Tuning a minibinder against 2-C-methyl-D-erythritol 2,4-cyclodiphosphate synthase

The target is 2-C-methyl-D-erythritol 2,4-cyclodiphosphate synthase from Thermotogaceae.

Target sequence: MNLRVGIGTDRHALKKPGKMVLGGVVVSEEVGLKGHSDADVVCHALIDALLGAAALGDIGEYFDQSERWRNASSLVMLKRMRDLLVEKGWTIVNVDVTVTCGAVKLSPFRERMVETLANSLGIDKDSVNVKFKTANNLGFEASEGASAIAVCLISRSSSG

Starting binder, 64 residues: MKTFRELFEDDIDMYYKMLSIFHNYSDERGRVDNVDDSEEKFKELLKEEGVEDLTEEELLELLK

Here is the predicted structure of the unmutated complex.
């Protein structure tokens, strides 16, 4: 039995005006996050965690800041990483994400984020969890940006 | 019939880039429900058009 854990993080500064996409869901049409892609810190942290679990490097090795990935959908990027893991014989067991953002109330979007992420990961929604923190008016995440920490568990059969 | 990997065998990143363009265009217009739906429809488009080297402009034109 081969079990692997991965951890990933990401953070992006606020952009005003802008559209904020987190976990593949538009959570604000008024303030967004800066980035070359759609700046979805949830998806980016998950990609980083999956790569870490599989010992395949980090997100920057696959999705550099070149024109190739400008305005790219982070859900499609996440699907690419899921497909790479499957190709190498890995199964994603579960994921857990904590998002810290003071700028937008995120709790109304939890279920949609879970469903959207589960689809891109190709796993049951009961294997995906998303948690929210407001930063308690402290630090970067209170007013300057958003961050995410993702953890995943993957498994591989000895014959696969 | 070729698999999608065989159609993009020398540049898998281009496949996902084009899928991303397709998904963003289709999602903004309510034509797809999720990424798997996007990929399914994107693969159908590729089979119908027989495209091997699709540019962003060519993809957007085909989506009209």
């Amino acid at each position: 039995m081969n079990l692997r854990v991965g951890i990933g993080t990401d953070r992006h500064a606020l952009k005003k005006p802008g559209k904020m996409v987190l976990g593949g869901v538009v959570v604000s049409e008024e303030v967004g996050l800066k980035g070359h892609s759609d700046a979805d810190v949830v998806c980016h942290a998950l990609i980083d965690a999956l790569l870490g679990a599989a010992a395949l490097g980090d997100i920057g090795e696959y999705f550099d800041q070149s024109e190739r990935w400008r305005n790219a959908s982070s859900l499609v990027m996440l699907k690419r990483m899921r497909d790479l893991l499957v190709e190498k014989g890995w199964t994603i067991v579960n994921v857990d994400v904590t998002v810290t953002c003071g700028a937008v109330k995120l709790s109304p979007f939890r279920e949609r984020m879970v469903e959207t992420l589960a689809n891109s990961l190709g796993i049951d929604k009961d294997s995906v969890n998303v948690k929210f923190k407001t930063a308690n008016n402290l630090g970067f995440e209170a007013s300057e940006g958003a961050s995410a920490i993702a953890v995943c568990l993957i498994s591989r059969s000895s014959s696969g | 019939m070729k698999t999608f990997r065989e159609l993009f065998e020398d540049d898998i990143d281009m496949y996902y880039k084009m899928l991303s363009i397709f998904h963003n265009y289709s999602d903004e217009r309510g034509r797809v429900d999720n990424v798997d739906d996007s990929e399914e429809k994107f693969k159908e488009l590729l089979k119908e058009e027989g495209v091997e080297d699709l540019t962003e402009e060519e993809l957007l034109e085909l989506l009209k």

Every structure and outcome here is a computed prediction, with no binding measurements behind it.

The first candidate makes two substitutions in the binder, I12→V in helix 1 and S38→A in helix 2. I12 only grazes target R80, and S38 has no lasting contact with the target. Predicted affinity falls, so the starting design remains the incumbent. No reliable bound arrangement emerges, and such sparse contacts do not explain the loss.

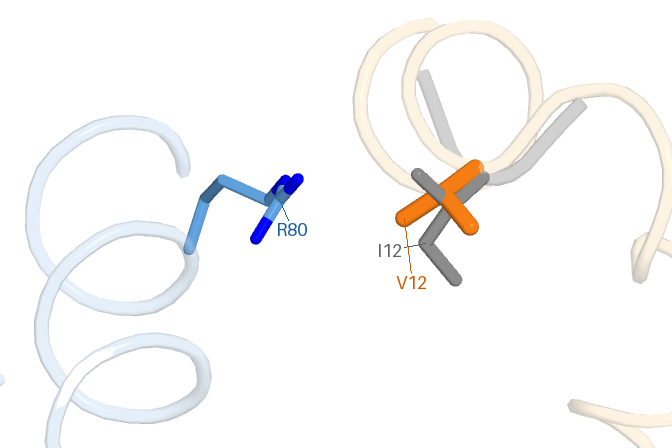
I12→V near target R80, with the old side chain in gray, the new one in orange and target residues in blue. The close-ups each come from a single predicted structure, whose polar contacts are dashed; the text counts only contacts that most of the models share.

Next comes R5→H, at a binder loop residue that forms a salt bridge with target E87. Predicted affinity falls sharply, and the binder cannot be placed with confidence. Histidine is shorter than arginine and mostly uncharged, so it probably cannot keep the bridge.

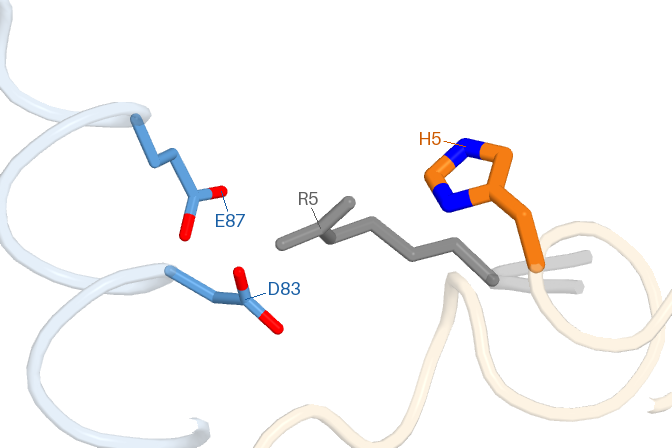
R5→H overlaid on the earlier pose, with target D83 and E87.

E39→K reverses a charge in helix 2, where the glutamate rests against target K79 and forms a salt bridge with it, while also lying near the negative target D83. The result is a steep fall in predicted affinity, with no dependable pose. Repulsion from K79 likely outweighs anything a lysine could gain from D83.

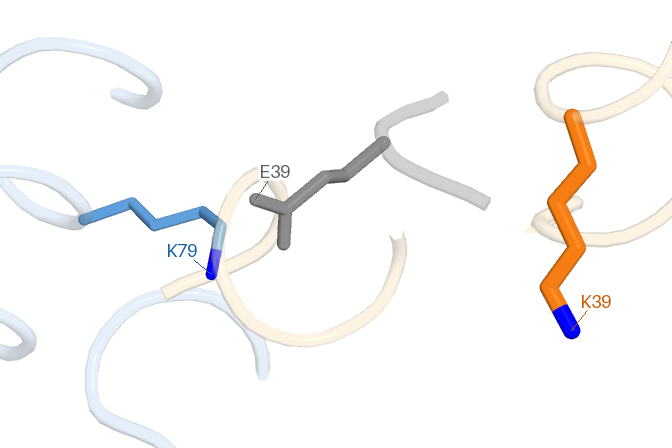
E39→K overlaid on the earlier pose, with target K79.

Two helix 1 substitutions follow, D13→L and N24→H. D13 lies against target R68 and W69 and pairs with the charge of R80, while N24 hydrogen-bonds to the target backbone at N71. Predicted affinity falls a long way, leaving the new contacts uncertain. Leucine cannot form a salt bridge, which is a plausible cause, but either substitution could be responsible.

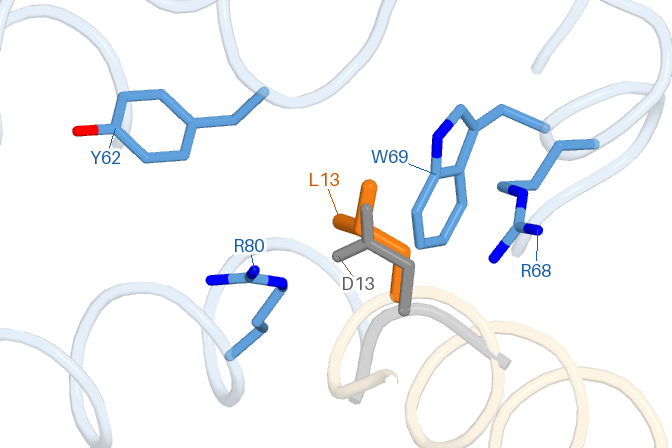
D13→L overlaid on the earlier pose, with target Y62, R68, W69 and R80.

Another candidate combines K17→R, H23→Y and E49→Q. In helix 1, K17 leans on target R68 and hydrogen-bonds to the backbone of R68 and R70, and H23 touches target V76. E49, in a binder loop, makes no consistent contact. Predicted affinity rises, and all three substitutions pass into the new incumbent.

R17 keeps the lysine's contacts, Y23 spreads across target S73, L75 and V76, and Q49 stays uninvolved. Binder N34 also gains a hydrogen bond to target N119. The tyrosine's broader cover of a largely nonpolar patch may be what helps, though its share cannot be separated from the others.

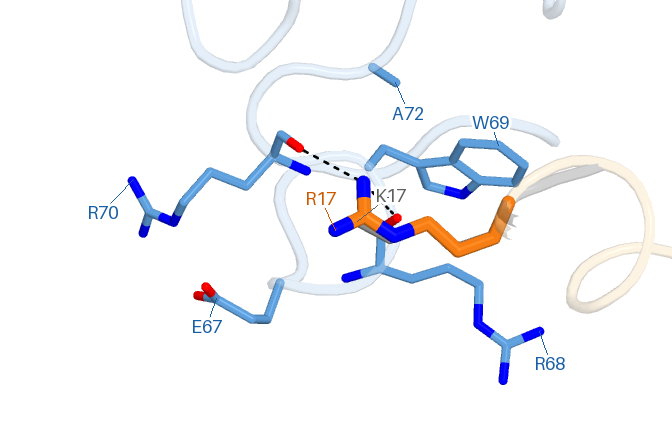
K17→R with target E67, R68, W69, R70 and A72.

Y16→M replaces a helix 1 tyrosine that sits against target W69, R80 and D83 and hydrogen-bonds to D83. Against the new incumbent, predicted affinity falls heavily, and no trustworthy pose remains. Methionine is hydrophobic, but this spot seems to need the flat ring, the hydroxyl or both.

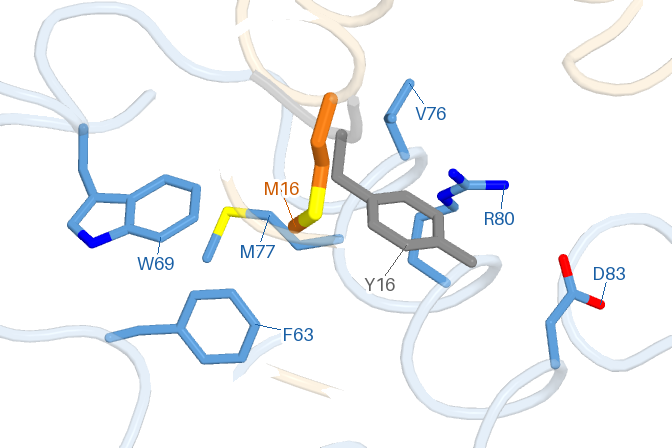
Y16→M with target F63, W69, V76, M77, R80 and D83.

Y16→P puts proline in place of the same tyrosine, with its packing and its bond to target D83. A large fall in predicted affinity follows, without a clear binding mode. Besides lacking the aromatic ring and hydroxyl, proline has no backbone NH and may distort helix 1.

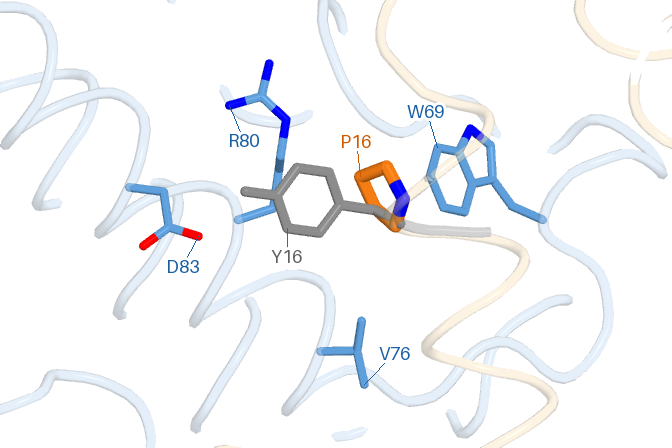
Y16→P with target W69, V76, R80 and D83.

Y16→P is then paired with Y23→W, which enlarges the ring lying over target S73, L75 and V76. Predicted affinity falls far below the incumbent's, and the placement is unreliable. The proline does comparable damage alone, so this says little about tryptophan.

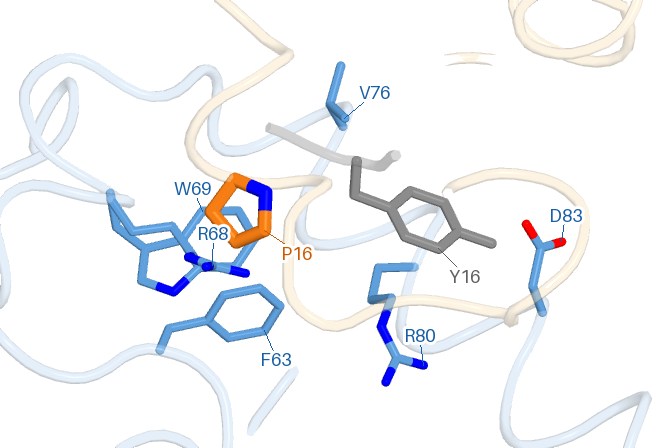
Y16→P overlaid on the earlier pose, with target F63, R68, W69, V76, R80 and D83.

Y23→D swaps the ring covering target S73, L75 and V76 for a short acid. Predicted affinity falls steeply, with no convincing pose. Aspartate probably gives up the packing while bringing a charge to a surface that cannot compensate it.

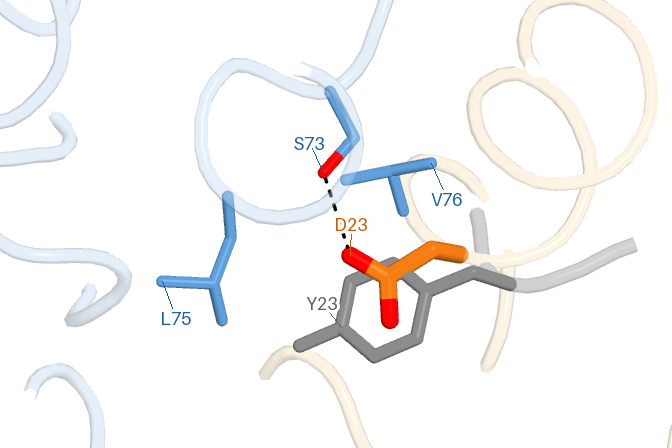
Y23→D with target S73, L75 and V76.

Y16→A and E39→R alter both helices, replacing the tyrosine bonded to target D83 and the glutamate paired with target K79. The fall in predicted affinity is large, and the new contacts cannot be trusted. Alanine likely leaves a gap and arginine likely repels K79, in line with the single substitutions at these positions.

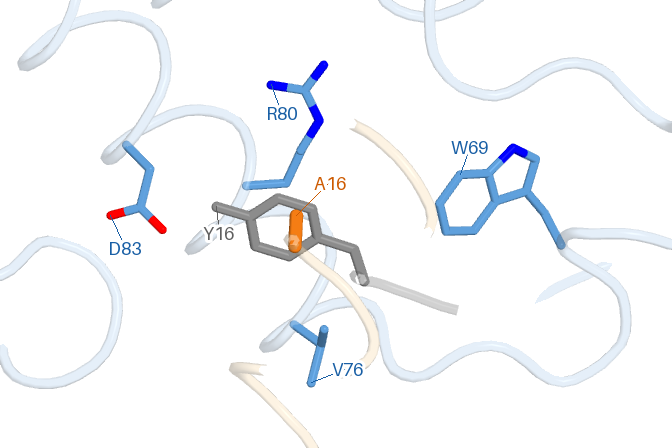
Y16→A overlaid on the earlier pose, with target W69, V76, R80 and D83.

The next candidate carries D11→Y, D13→N and N34→E. The two helix 1 aspartates form salt bridges with target R68 and R80 respectively, and the loop residue N34 touches and hydrogen-bonds to target N119. Predicted affinity falls sharply, and the binder finds no settled position. Removing two acids that face arginines may be costly, but the change at N34 could matter too.

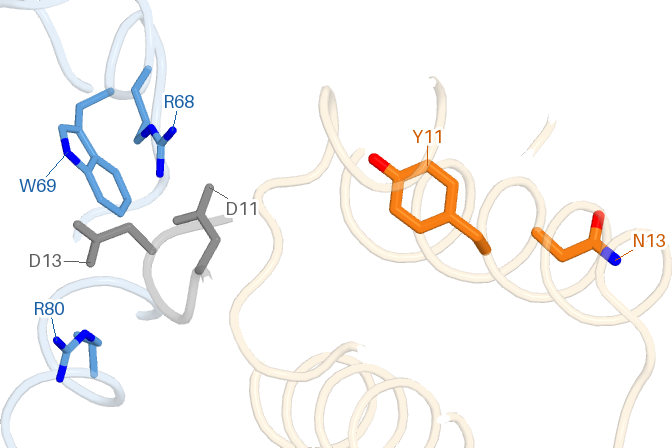
D13→N and D11→Y overlaid on the earlier pose, with target R68, W69 and R80.

D11→E, L19→M and N34→E each lengthen a side chain. D11 pairs with target R68, L19 in helix 1 rests on target V76, and N34 bonds to target N119. Together they bring a steep fall in predicted affinity and an uncertain pose. Position 11 stays acidic and position 19 nonpolar, so shape or the new charge at 34 may be at fault.

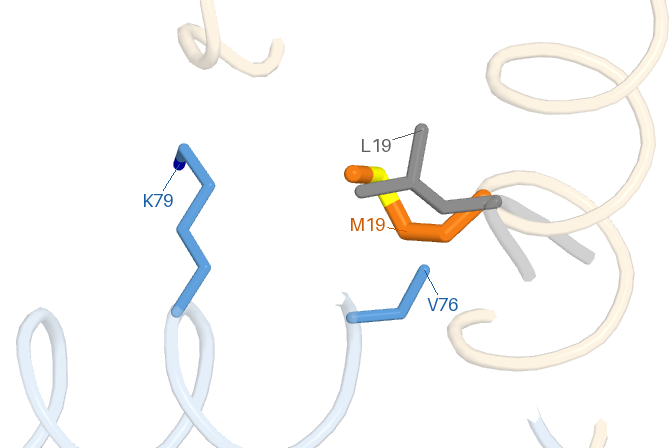
L19→M with target V76 and K79.

I12→R, L19→V and E39→Q change the residues that respectively brush target R80, sit on V76 and pair with K79. Predicted affinity falls by a wide margin, with no credible bound arrangement. Arginine could repel R80, valine may not reach V76, and glutamine cannot form a salt bridge. Any of these might account for it.

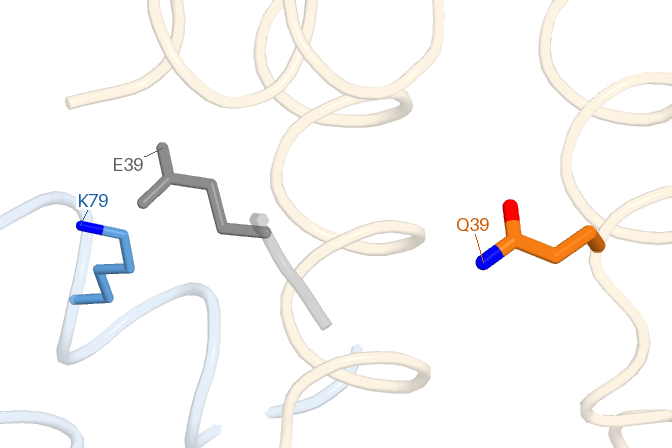
E39→Q overlaid on the earlier pose, with target K79.

Y16→I offers a branched hydrophobic side chain where tyrosine meets target W69, R80 and D83. Predicted affinity falls greatly, and the pose is again in doubt. As with methionine, nonpolar bulk appears to be no substitute for a ring that also donates a hydrogen bond.

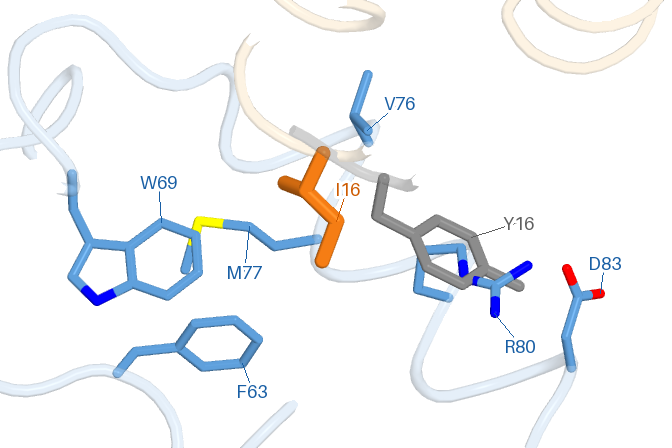
Y16→I with target F63, W69, V76, M77, R80 and D83.

L19→N exchanges the leucine on target V76 for a polar residue of similar size. This produces a sharp fall in predicted affinity and no reliable placement. An amide pressed against valine would shed water without gaining a hydrogen bond partner, which is the likely cost.

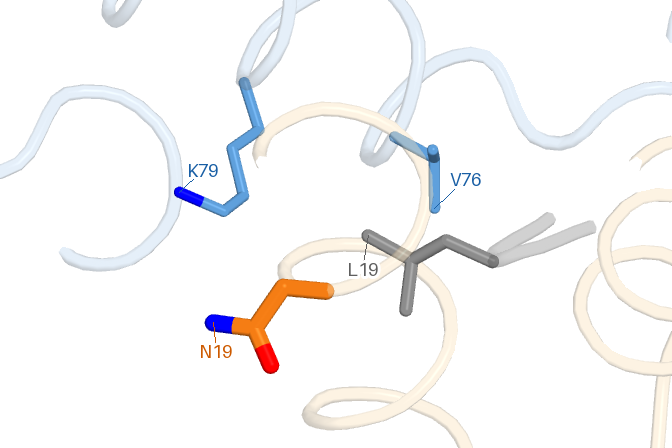
L19→N overlaid on the earlier pose, with target V76 and K79.

I12→V returns, this time with D36→S. I12 skims target R80. D36, in helix 2, forms a salt bridge with target R82 and lies against N119, making both backbone and side-chain hydrogen bonds there. Predicted affinity rises, and the incumbent takes on both substitutions.

V12 still only skims R80, and S36 keeps the backbone bond to N119 without the salt bridge. Binder V35 now reaches target V76, while binder Y16 loses touch with target W69. A smaller residue at 36 may let helix 2 settle differently, but neither substitution is tested alone.

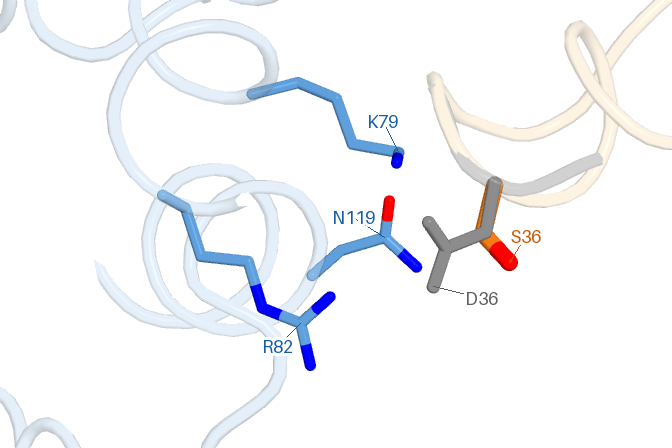
D36→S with target K79, R82 and N119.

S38→A is now tried by itself, at the helix 2 serine that has no stable target contact. Predicted affinity rises sharply, making this candidate the incumbent.

A38 has no stable contact either, and the differences lie elsewhere. Binder F8 settles against target R68 and W69, and binder R17 also reaches W69. Meanwhile binder D11 loses its salt bridge to target R68, and binder D13 and Y16 lose their packing against target R68 and V76 respectively. Alanine favors helices more than serine does and may adjust the binder's fold, though the contacts offer no direct explanation. In the starting design, I12→V with S38→A lowers predicted affinity, so their effect seems to depend on the surrounding sequence.

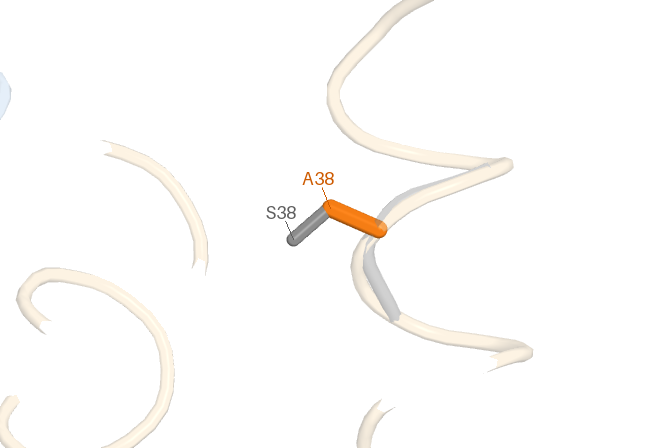
S38→A, with no target residue near enough to draw.

That candidate is the best overall, with predicted affinity far above the start and a confidently modelled interface. It carries I12→V, K17→R, H23→Y, D36→S, S38→A and E49→Q.

Final binder: MKTFRELFEDDVDMYYRMLSIFYNYSDERGRVDNVSDAEEKFKELLKEQGVEDLTEEELLELLK

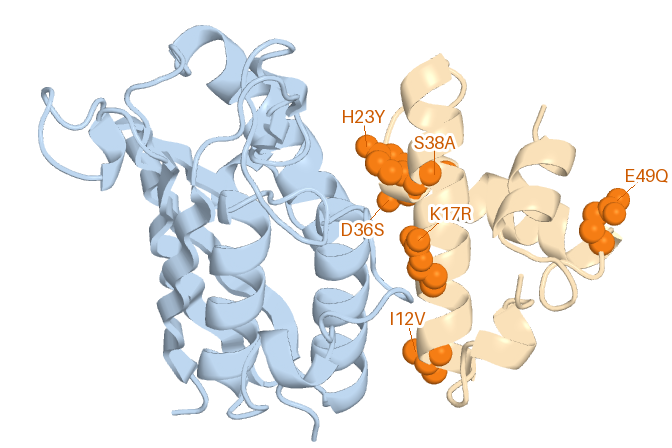
The final complex, with the target in pale blue, the binder in pale orange and the side chains that differ from the start as orange spheres.

Against this target, the predictions favor a nonpolar center with polar contacts around it. Binder L19, Y23 and V35 cover the patch formed by target L75 and V76, and binder F8 lies against target R68 and W69. Binder position 16 does best as tyrosine, which packs along target R80 and hydrogen-bonds to D83.

Around that center, they favor acids at binder positions 13 and 39, facing target R80 and K79, although 13 is never changed alone. Binder R17, S20 and N24 supply hydrogen bonds to the backbone of the target loop from R68 to S73, and binder N34 and S36 bond to target N119. Alanine is preferred at binder position 38 once the other substitutions are in place.

The predictions argue against small polar or acidic residues at binder positions 19 and 23, a positive charge at 39, and aliphatic residues or proline at 16. They also favor keeping arginine over histidine at binder position 5, even though its salt bridge is absent from the final modelled interface.